User: The target is aminoglycoside N(6')-acetyltransferase type 1 from Verrucomicrobiota.

Target sequence: MDVAYRRAAPGDRDAWIGLRYELWPDCPVERHRLELEQMLRADGIIVFAEVDRMLVGFAEVSIRHDHVEGTRSAPVPYLEGWYVRSGYRGRGIGSGILGYVEEWAIGRGFSELASDTDPDNAVSIRLHAQLGFREVGRSIHFVKPLNRHRA

Starting minibinder: MRGDEELDRRRRRVLDLMQRRLERLGRETGLDQVLRRYYKRARSNIRSERERIEDPDLFERNMAFLLEFFRDYFGDRDFVREVRRRLR

Predicted complex (target, then binder):
């Protein structure tokens, strides 16, 4: 299976929205389109993986100027989205996308790439670690039941 | 590099106001997965200021994101103007 990795172009909008919807299915299409146009105007990068002229995965990388946990530099490239379509996983496509992002970031003079995932996403946590990310924190949430009886 | 004590008090009051506003909007609106990412980023920006990370430009960079978020994703231009007024 031959996989091609390349930057997004304006002609990719419809396929890109389709992949975004698979990653974020409860986001309205109108918001996907708005953010997609913002990403095309911004100074980050959008990378696609392509098989048989079909987009099968993507990453969106922004340049963040605000606070990013655990980084030593600012601004920093931030992996905002990273997705491989079901049926194409386990074949190195995700790491190929990341490799393209890393080459781009290095060429732009960046020394760090930041990312996040949900604490209960064990697959994503493991993949980040395998691909060289260092975990720098988690969100810790607490709840205390409020009992008015003799607790 | 410590800020003016009065400026620090104004900034803390603004951060408190923004946190309360953020929590109210989170309760009153459904957060799709994309909006939840921005919500999480906004909370991180506020928390970094409360932890007193010493970076002289961080407040300005955090505020740039926060005001854009309230303006562009919640459409809350009146709140953005109020925050700017309190920070003068």

None of these binders has been made or tested, so structures and outcomes alike are predictions.

Summarise the binding consequence of changing the binder's R to K at position 52.

Expert: The binder's R52 sits in a loop and has no lasting contact with the target. Predicted binding is greatly reduced, and the variant cannot be placed reliably on the target. The positive charge is retained, and the contacts do not explain the loss.

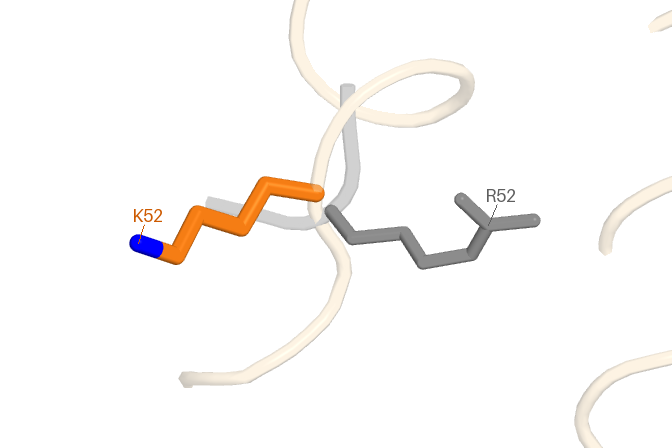
R to K at position 52, with the old side chain gray and the new one orange; target residues, blue in close-ups, are too distant to appear. Each close-up shows one of several predicted models, with close polar atoms joined by dashes; only those that persist from model to model count as bonds in the text.

User: Is it harmful or helpful to combine L to Y at position 31, D to S at position 32 and R to I at position 37?

Expert: In a binder loop, L31 has no regular partner, while D32 lies against the target's D26, C27 and P28 and forms a salt bridge with its R31. The binder's R37, in helix 2, rests on the target's W24 and pairs with its E80. Very harmful, the predictions suggest. No dependable pose emerges. Losing both salt bridges is a plausible cause, though no mutation is isolated.

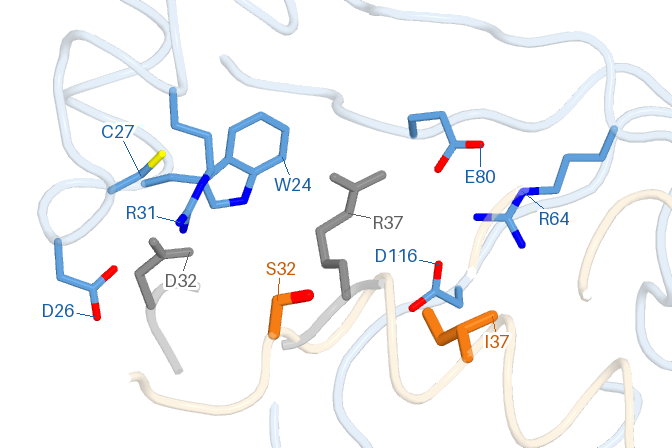
R to I at position 37 and D to S at position 32, near target W24, D26, R31 and E80.

User: Take R to W at position 41, R to G at position 47 and F to I at position 65. Does that favour binding or disfavour it?

Expert: The binder's R41 and R47, in helix 2, form salt bridges with the target's D66 and E69 respectively, and its F65, in helix 3, leans on D66. The combination strongly disfavours predicted binding, leaving the placement uncertain. This acidic target loop probably suits positive partners, and glycine may also destabilise the helix.

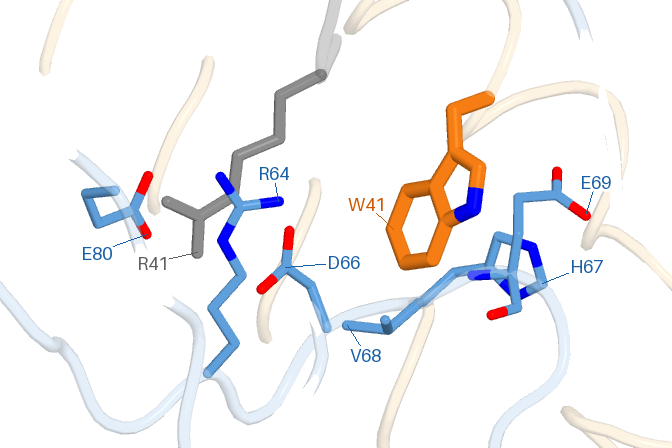
R to W at position 41, near target R64, D66 and E69.

User: Tell me whether binding is affected by N to H at position 45, N to Y at position 62 and F to Y at position 65.

Expert: The binder's N45, in helix 2, hydrogen-bonds to the target's D66. From helix 3, N62 bonds to the backbone of the target's H67, and F65 touches its D66. It seems to be: modelled binding weakens sharply, with no trustworthy pose. All three replacements are larger, so together they may crowd the loop and spoil its hydrogen bonds.

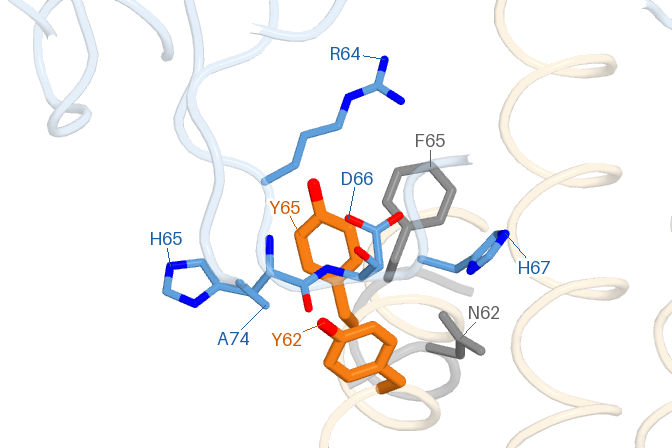
F to Y at position 65 and N to Y at position 62, near target H65, D66 and H67.

User: What is the binding consequence of K to R at position 40?

Expert: The binder's K40, in helix 2, only grazes the target's D116 and D118. Much reduced binding is predicted, and no clear arrangement forms. Arginine's broader tip may fit less well than lysine's, but such faint contacts explain little.

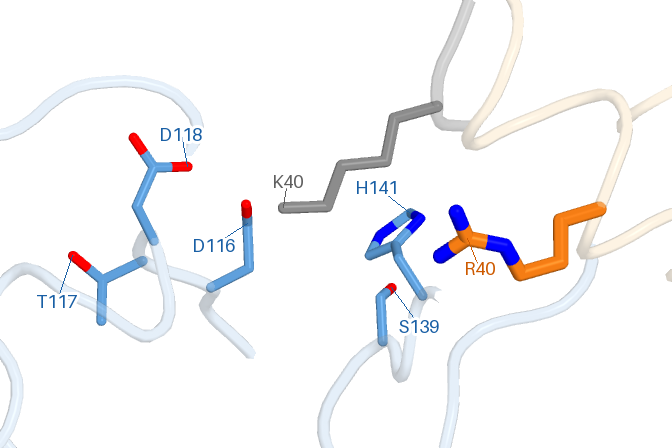
K to R at position 40, near target D116 and D118.

User: Is D to A at position 32, with Q to H at position 33 and F to R at position 65, harmful or helpful?

Expert: The binder's D32 pairs with the target's R31, its Q33 in helix 2 touches the target's W24 and D26, and its F65 meets the target's D66. Very harmful, apparently, in the prediction. The new contacts cannot be read with confidence. Alanine cannot keep the salt bridge, though either of the other mutations could contribute.

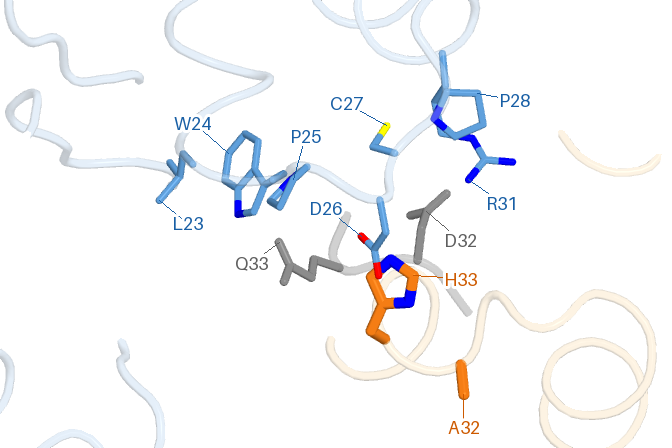
Q to H at position 33 and D to A at position 32, near target W24, D26 and R31.

User: Does D to N at position 32, alone, favour binding or disfavour it?

Expert: The binder's D32 nestles against the target loop from D26 to P28 and offers its charge to the target's R31. The mutation heavily disfavours computed binding, and no reliable pose remains. Asparagine has nearly the same shape but is neutral, which suggests that the negative charge matters here.

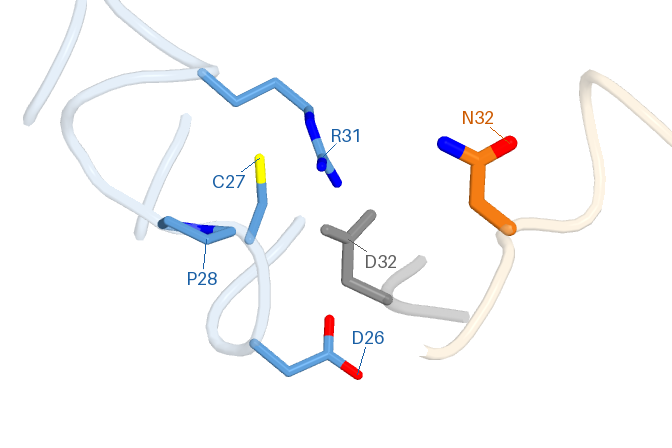
D to N at position 32, near target D26, C27, P28 and R31.

User: Tell me whether Q to S at position 33 affects binding.

Expert: The binder's Q33 lies against the target's W24 and D26, with a backbone hydrogen bond to D26. It seems to: predicted binding improves. S33 keeps the W24 contact and the backbone bond, and trades packing on D26 for a further hydrogen bond to it. The short side chain probably holds its hydroxyl at a suitable distance. Elsewhere, the binder's Y73 loses its hydrogen bond to the target's Q38. This variant replaces the starting sequence as the best design so far.

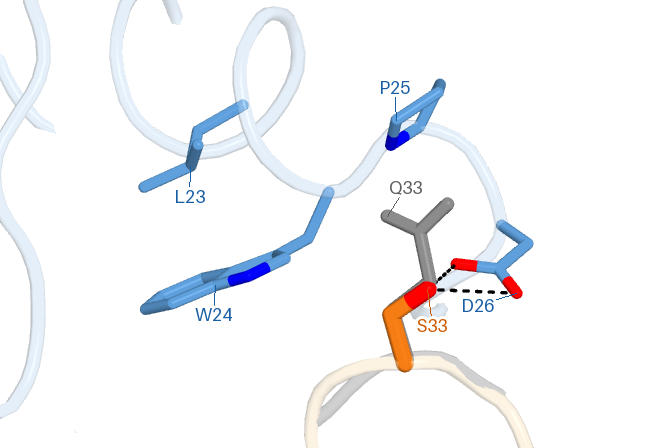
Q to S at position 33, near target W24 and D26.

User: Summarise the effect of adding D to P at position 32, R to K at position 37 and S to Q at position 48.

Expert: The binder's D32 pairs with the target's R31, its R37 now bridges the target's E80 and D116, and its S48, in helix 2, touches the target's H67. Greatly reduced binding is expected, with no settled placement. Proline removes a charge, and lysine may be unable to span two acids as arginine does, but the effects cannot be separated.

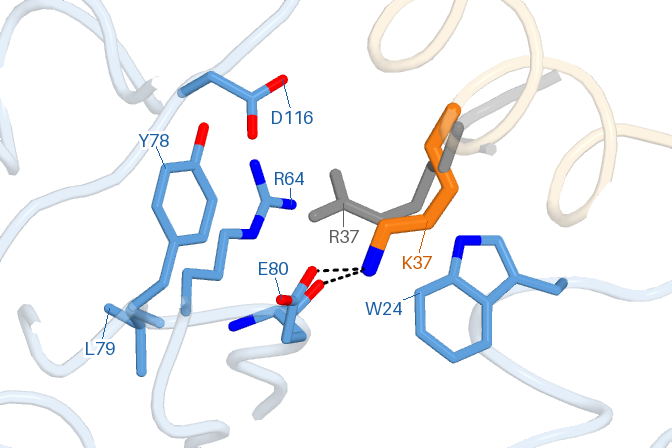
R to K at position 37, near target W24, E80 and D116.

User: Is R to P at position 36 harmful or helpful?

Expert: The binder's R36, in helix 2, has no consistent target partner. Severely harmful, according to the prediction, which gives no credible pose. Proline lacks the backbone hydrogen a helix needs, so it probably distorts the stretch carrying the binder's S33 and R37.

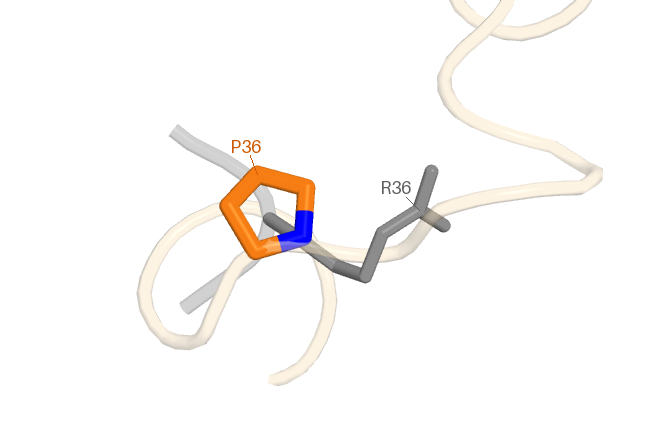
R to P at position 36, with no target residue near enough to draw.

User: Do R to E at position 21, S to Q at position 33 and R to S at position 36 together favour binding or disfavour it?

Expert: The binder's R21, in helix 1, and R36 make no sustained target contact, while its S33 hydrogen-bonds to the target's D26. They strongly disfavour modelled binding, and the pose is unresolved. Restoring glutamine undoes the earlier gain, which may be part of the cause, but the other mutations' share is unknown.

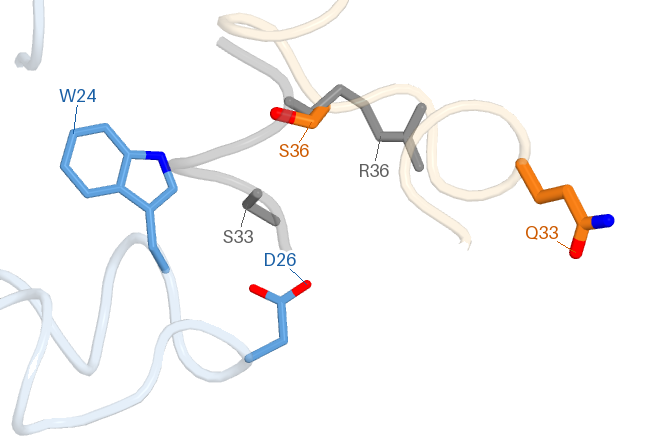
S to Q at position 33 and R to S at position 36, shown with target W24 and D26.

User: Tell me whether R to S at position 37, R to F at position 43 and S to R at position 48 affect binding.

Expert: All lie in the binder's helix 2. R37 engages the target's W24, E80 and D116, R43 has no stable partner, and S48 meets the target's H67. They seem to: predicted binding weakens greatly, with no convincing placement. Serine could not replace arginine's reach or charge. Every variant altering R37 has fared badly, though always alongside other mutations.

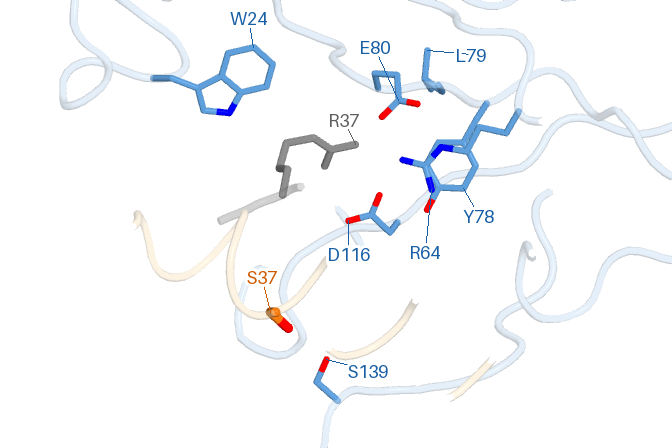
R to S at position 37, near target W24, E80 and D116.

User: Summarise the consequence of R to K at position 52, now in the design carrying S33.

Expert: The binder's loop residue R52 again has no lasting target contact. Predicted binding is essentially unaltered. K52 finds no partner either, and the salt bridge from the binder's D32 to the target's R31 drops out. This mutation is very costly in the starting sequence, so the S33 design may be more tolerant. The best design so far keeps R52.

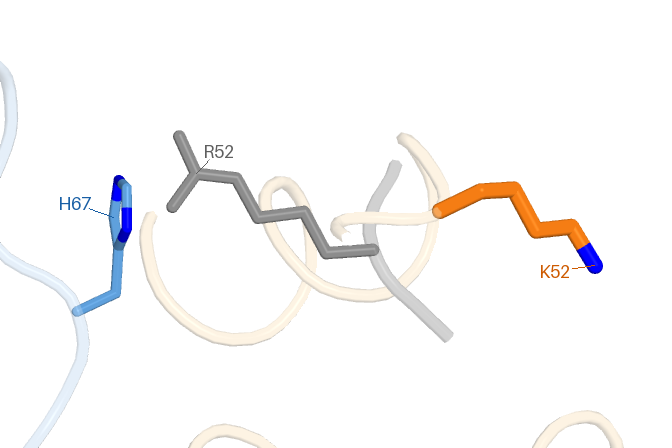
R to K at position 52, shown with target H67.

User: Is the combination of S to N at position 33, K to Y at position 40 and Y to F at position 73 harmful or helpful?

Expert: The binder's S33 bonds to the target's D26, its K40 here forms a salt bridge with the target's D118, and its Y73, in helix 3, brushes the target's E35 and Q38. Very harmful, going by the prediction. No firm pose results. Losing serine's fit or lysine's charge could be responsible, and the missing hydroxyl at position 73 cannot be judged separately.

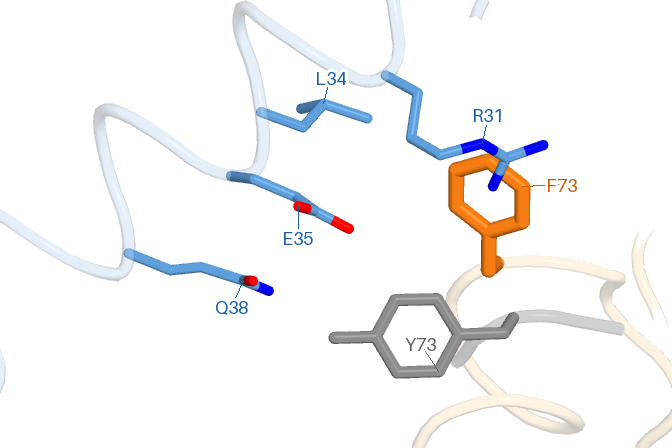
Y to F at position 73, near target E35 and Q38.

User: Does E to R at position 68 favour binding or disfavour it?

Expert: The binder's E68, in helix 3, makes no persistent contact with the target. The mutation favours predicted binding. R68 makes none either, so direct contacts do not explain the gain. A more positive binder may better complement this largely acidic site. R68 joins S33 in the best design so far.

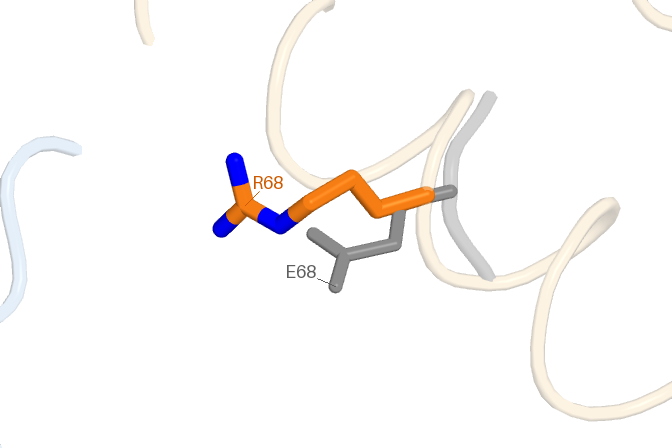
E to R at position 68, with no target residue near enough to draw.

User: Tell me whether K to R at position 40 affects binding in this design.

Expert: Here the binder's K40 only just reaches the target's D118. It seems to: computed binding weakens drastically, and the binder has no dependable position. As in the starting sequence, keeping the charge is not enough, which hints that side-chain shape matters. K40 stays.

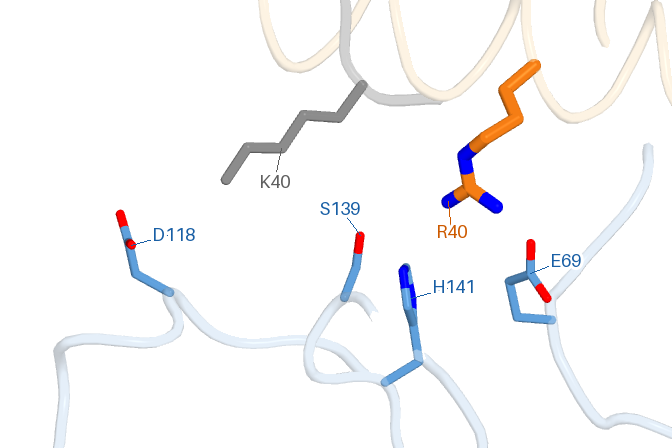
K to R at position 40, near target E69, D118, S139 and H141.

User: Summarise the binding consequence of R to E at position 21, E to S at position 49 and R to K at position 52.

Expert: The binder's R21 in helix 1, E49 in helix 2 and R52 in a loop all lack regular target contacts. Enhanced binding is predicted, and all three mutations are kept. The new residues lack such contacts too, so any benefit is presumably indirect, perhaps through the binder's own fold, and none can be credited alone.

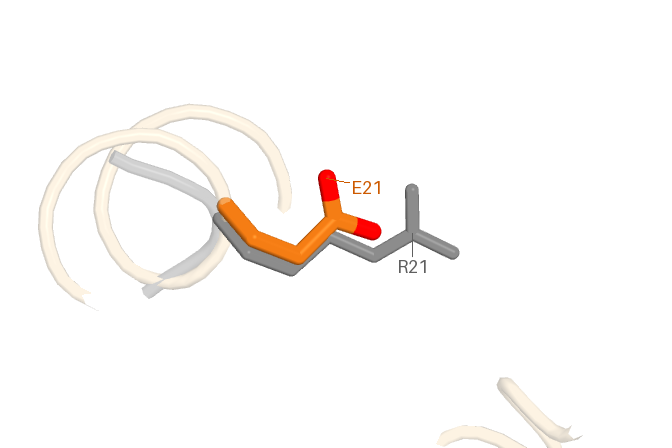
R to E at position 21, with no target residue near enough to draw.

User: Which design is best overall, and what does this target want from a binder?

Expert: That last variant is best, with far better predicted binding than the start and a confidently modelled interface. It carries R to E at position 21, Q to S at position 33, E to S at position 49, R to K at position 52 and E to R at position 68.

Final sequence: MRGDEELDRRRRRVLDLMQRELERLGRETGLDSVLRRYYKRARSNIRSSREKIEDPDLFERNMAFLLRFFRDYFGDRDFVREVRRRLR

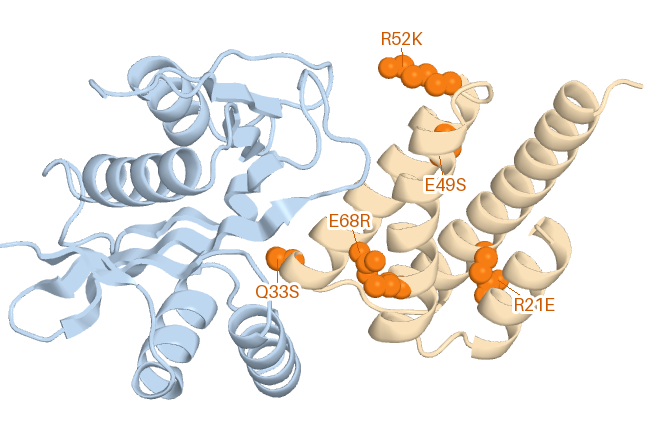
The whole final complex, with the target pale blue, the binder pale orange and the side chains that differ from the start as orange spheres.

Around the target's W24 to R31, the predictions favour an acid at binder position 32 to pair with R31, a small hydroxyl at 33 to bond with D26, and nonpolar packing from the binder's V34 and L35. Nearby, the binder's Y38 hydrogen-bonds to the target's E35.

Along helix 2, they favour positive side chains facing the target's acids: R37 for E80 and D116, K40 for D118, R41 for D66 and R47 for E69. The target loop from H65 to H67 takes hydrogen bonds from the binder's N45, R61 and N62, and packing from its S48, L58 and F65. Support for most of these positions comes from modelled contacts and combined mutations only.

The predictions argue most directly against neutralising position 32, putting proline at 36 or using arginine at 40, and more tentatively against replacing R37 or adding bulk beside the target's D66 and H67. They also favour attention to positions without direct contacts, such as arginine at 68, although a mutation's effect at such sites can depend on the rest of the sequence.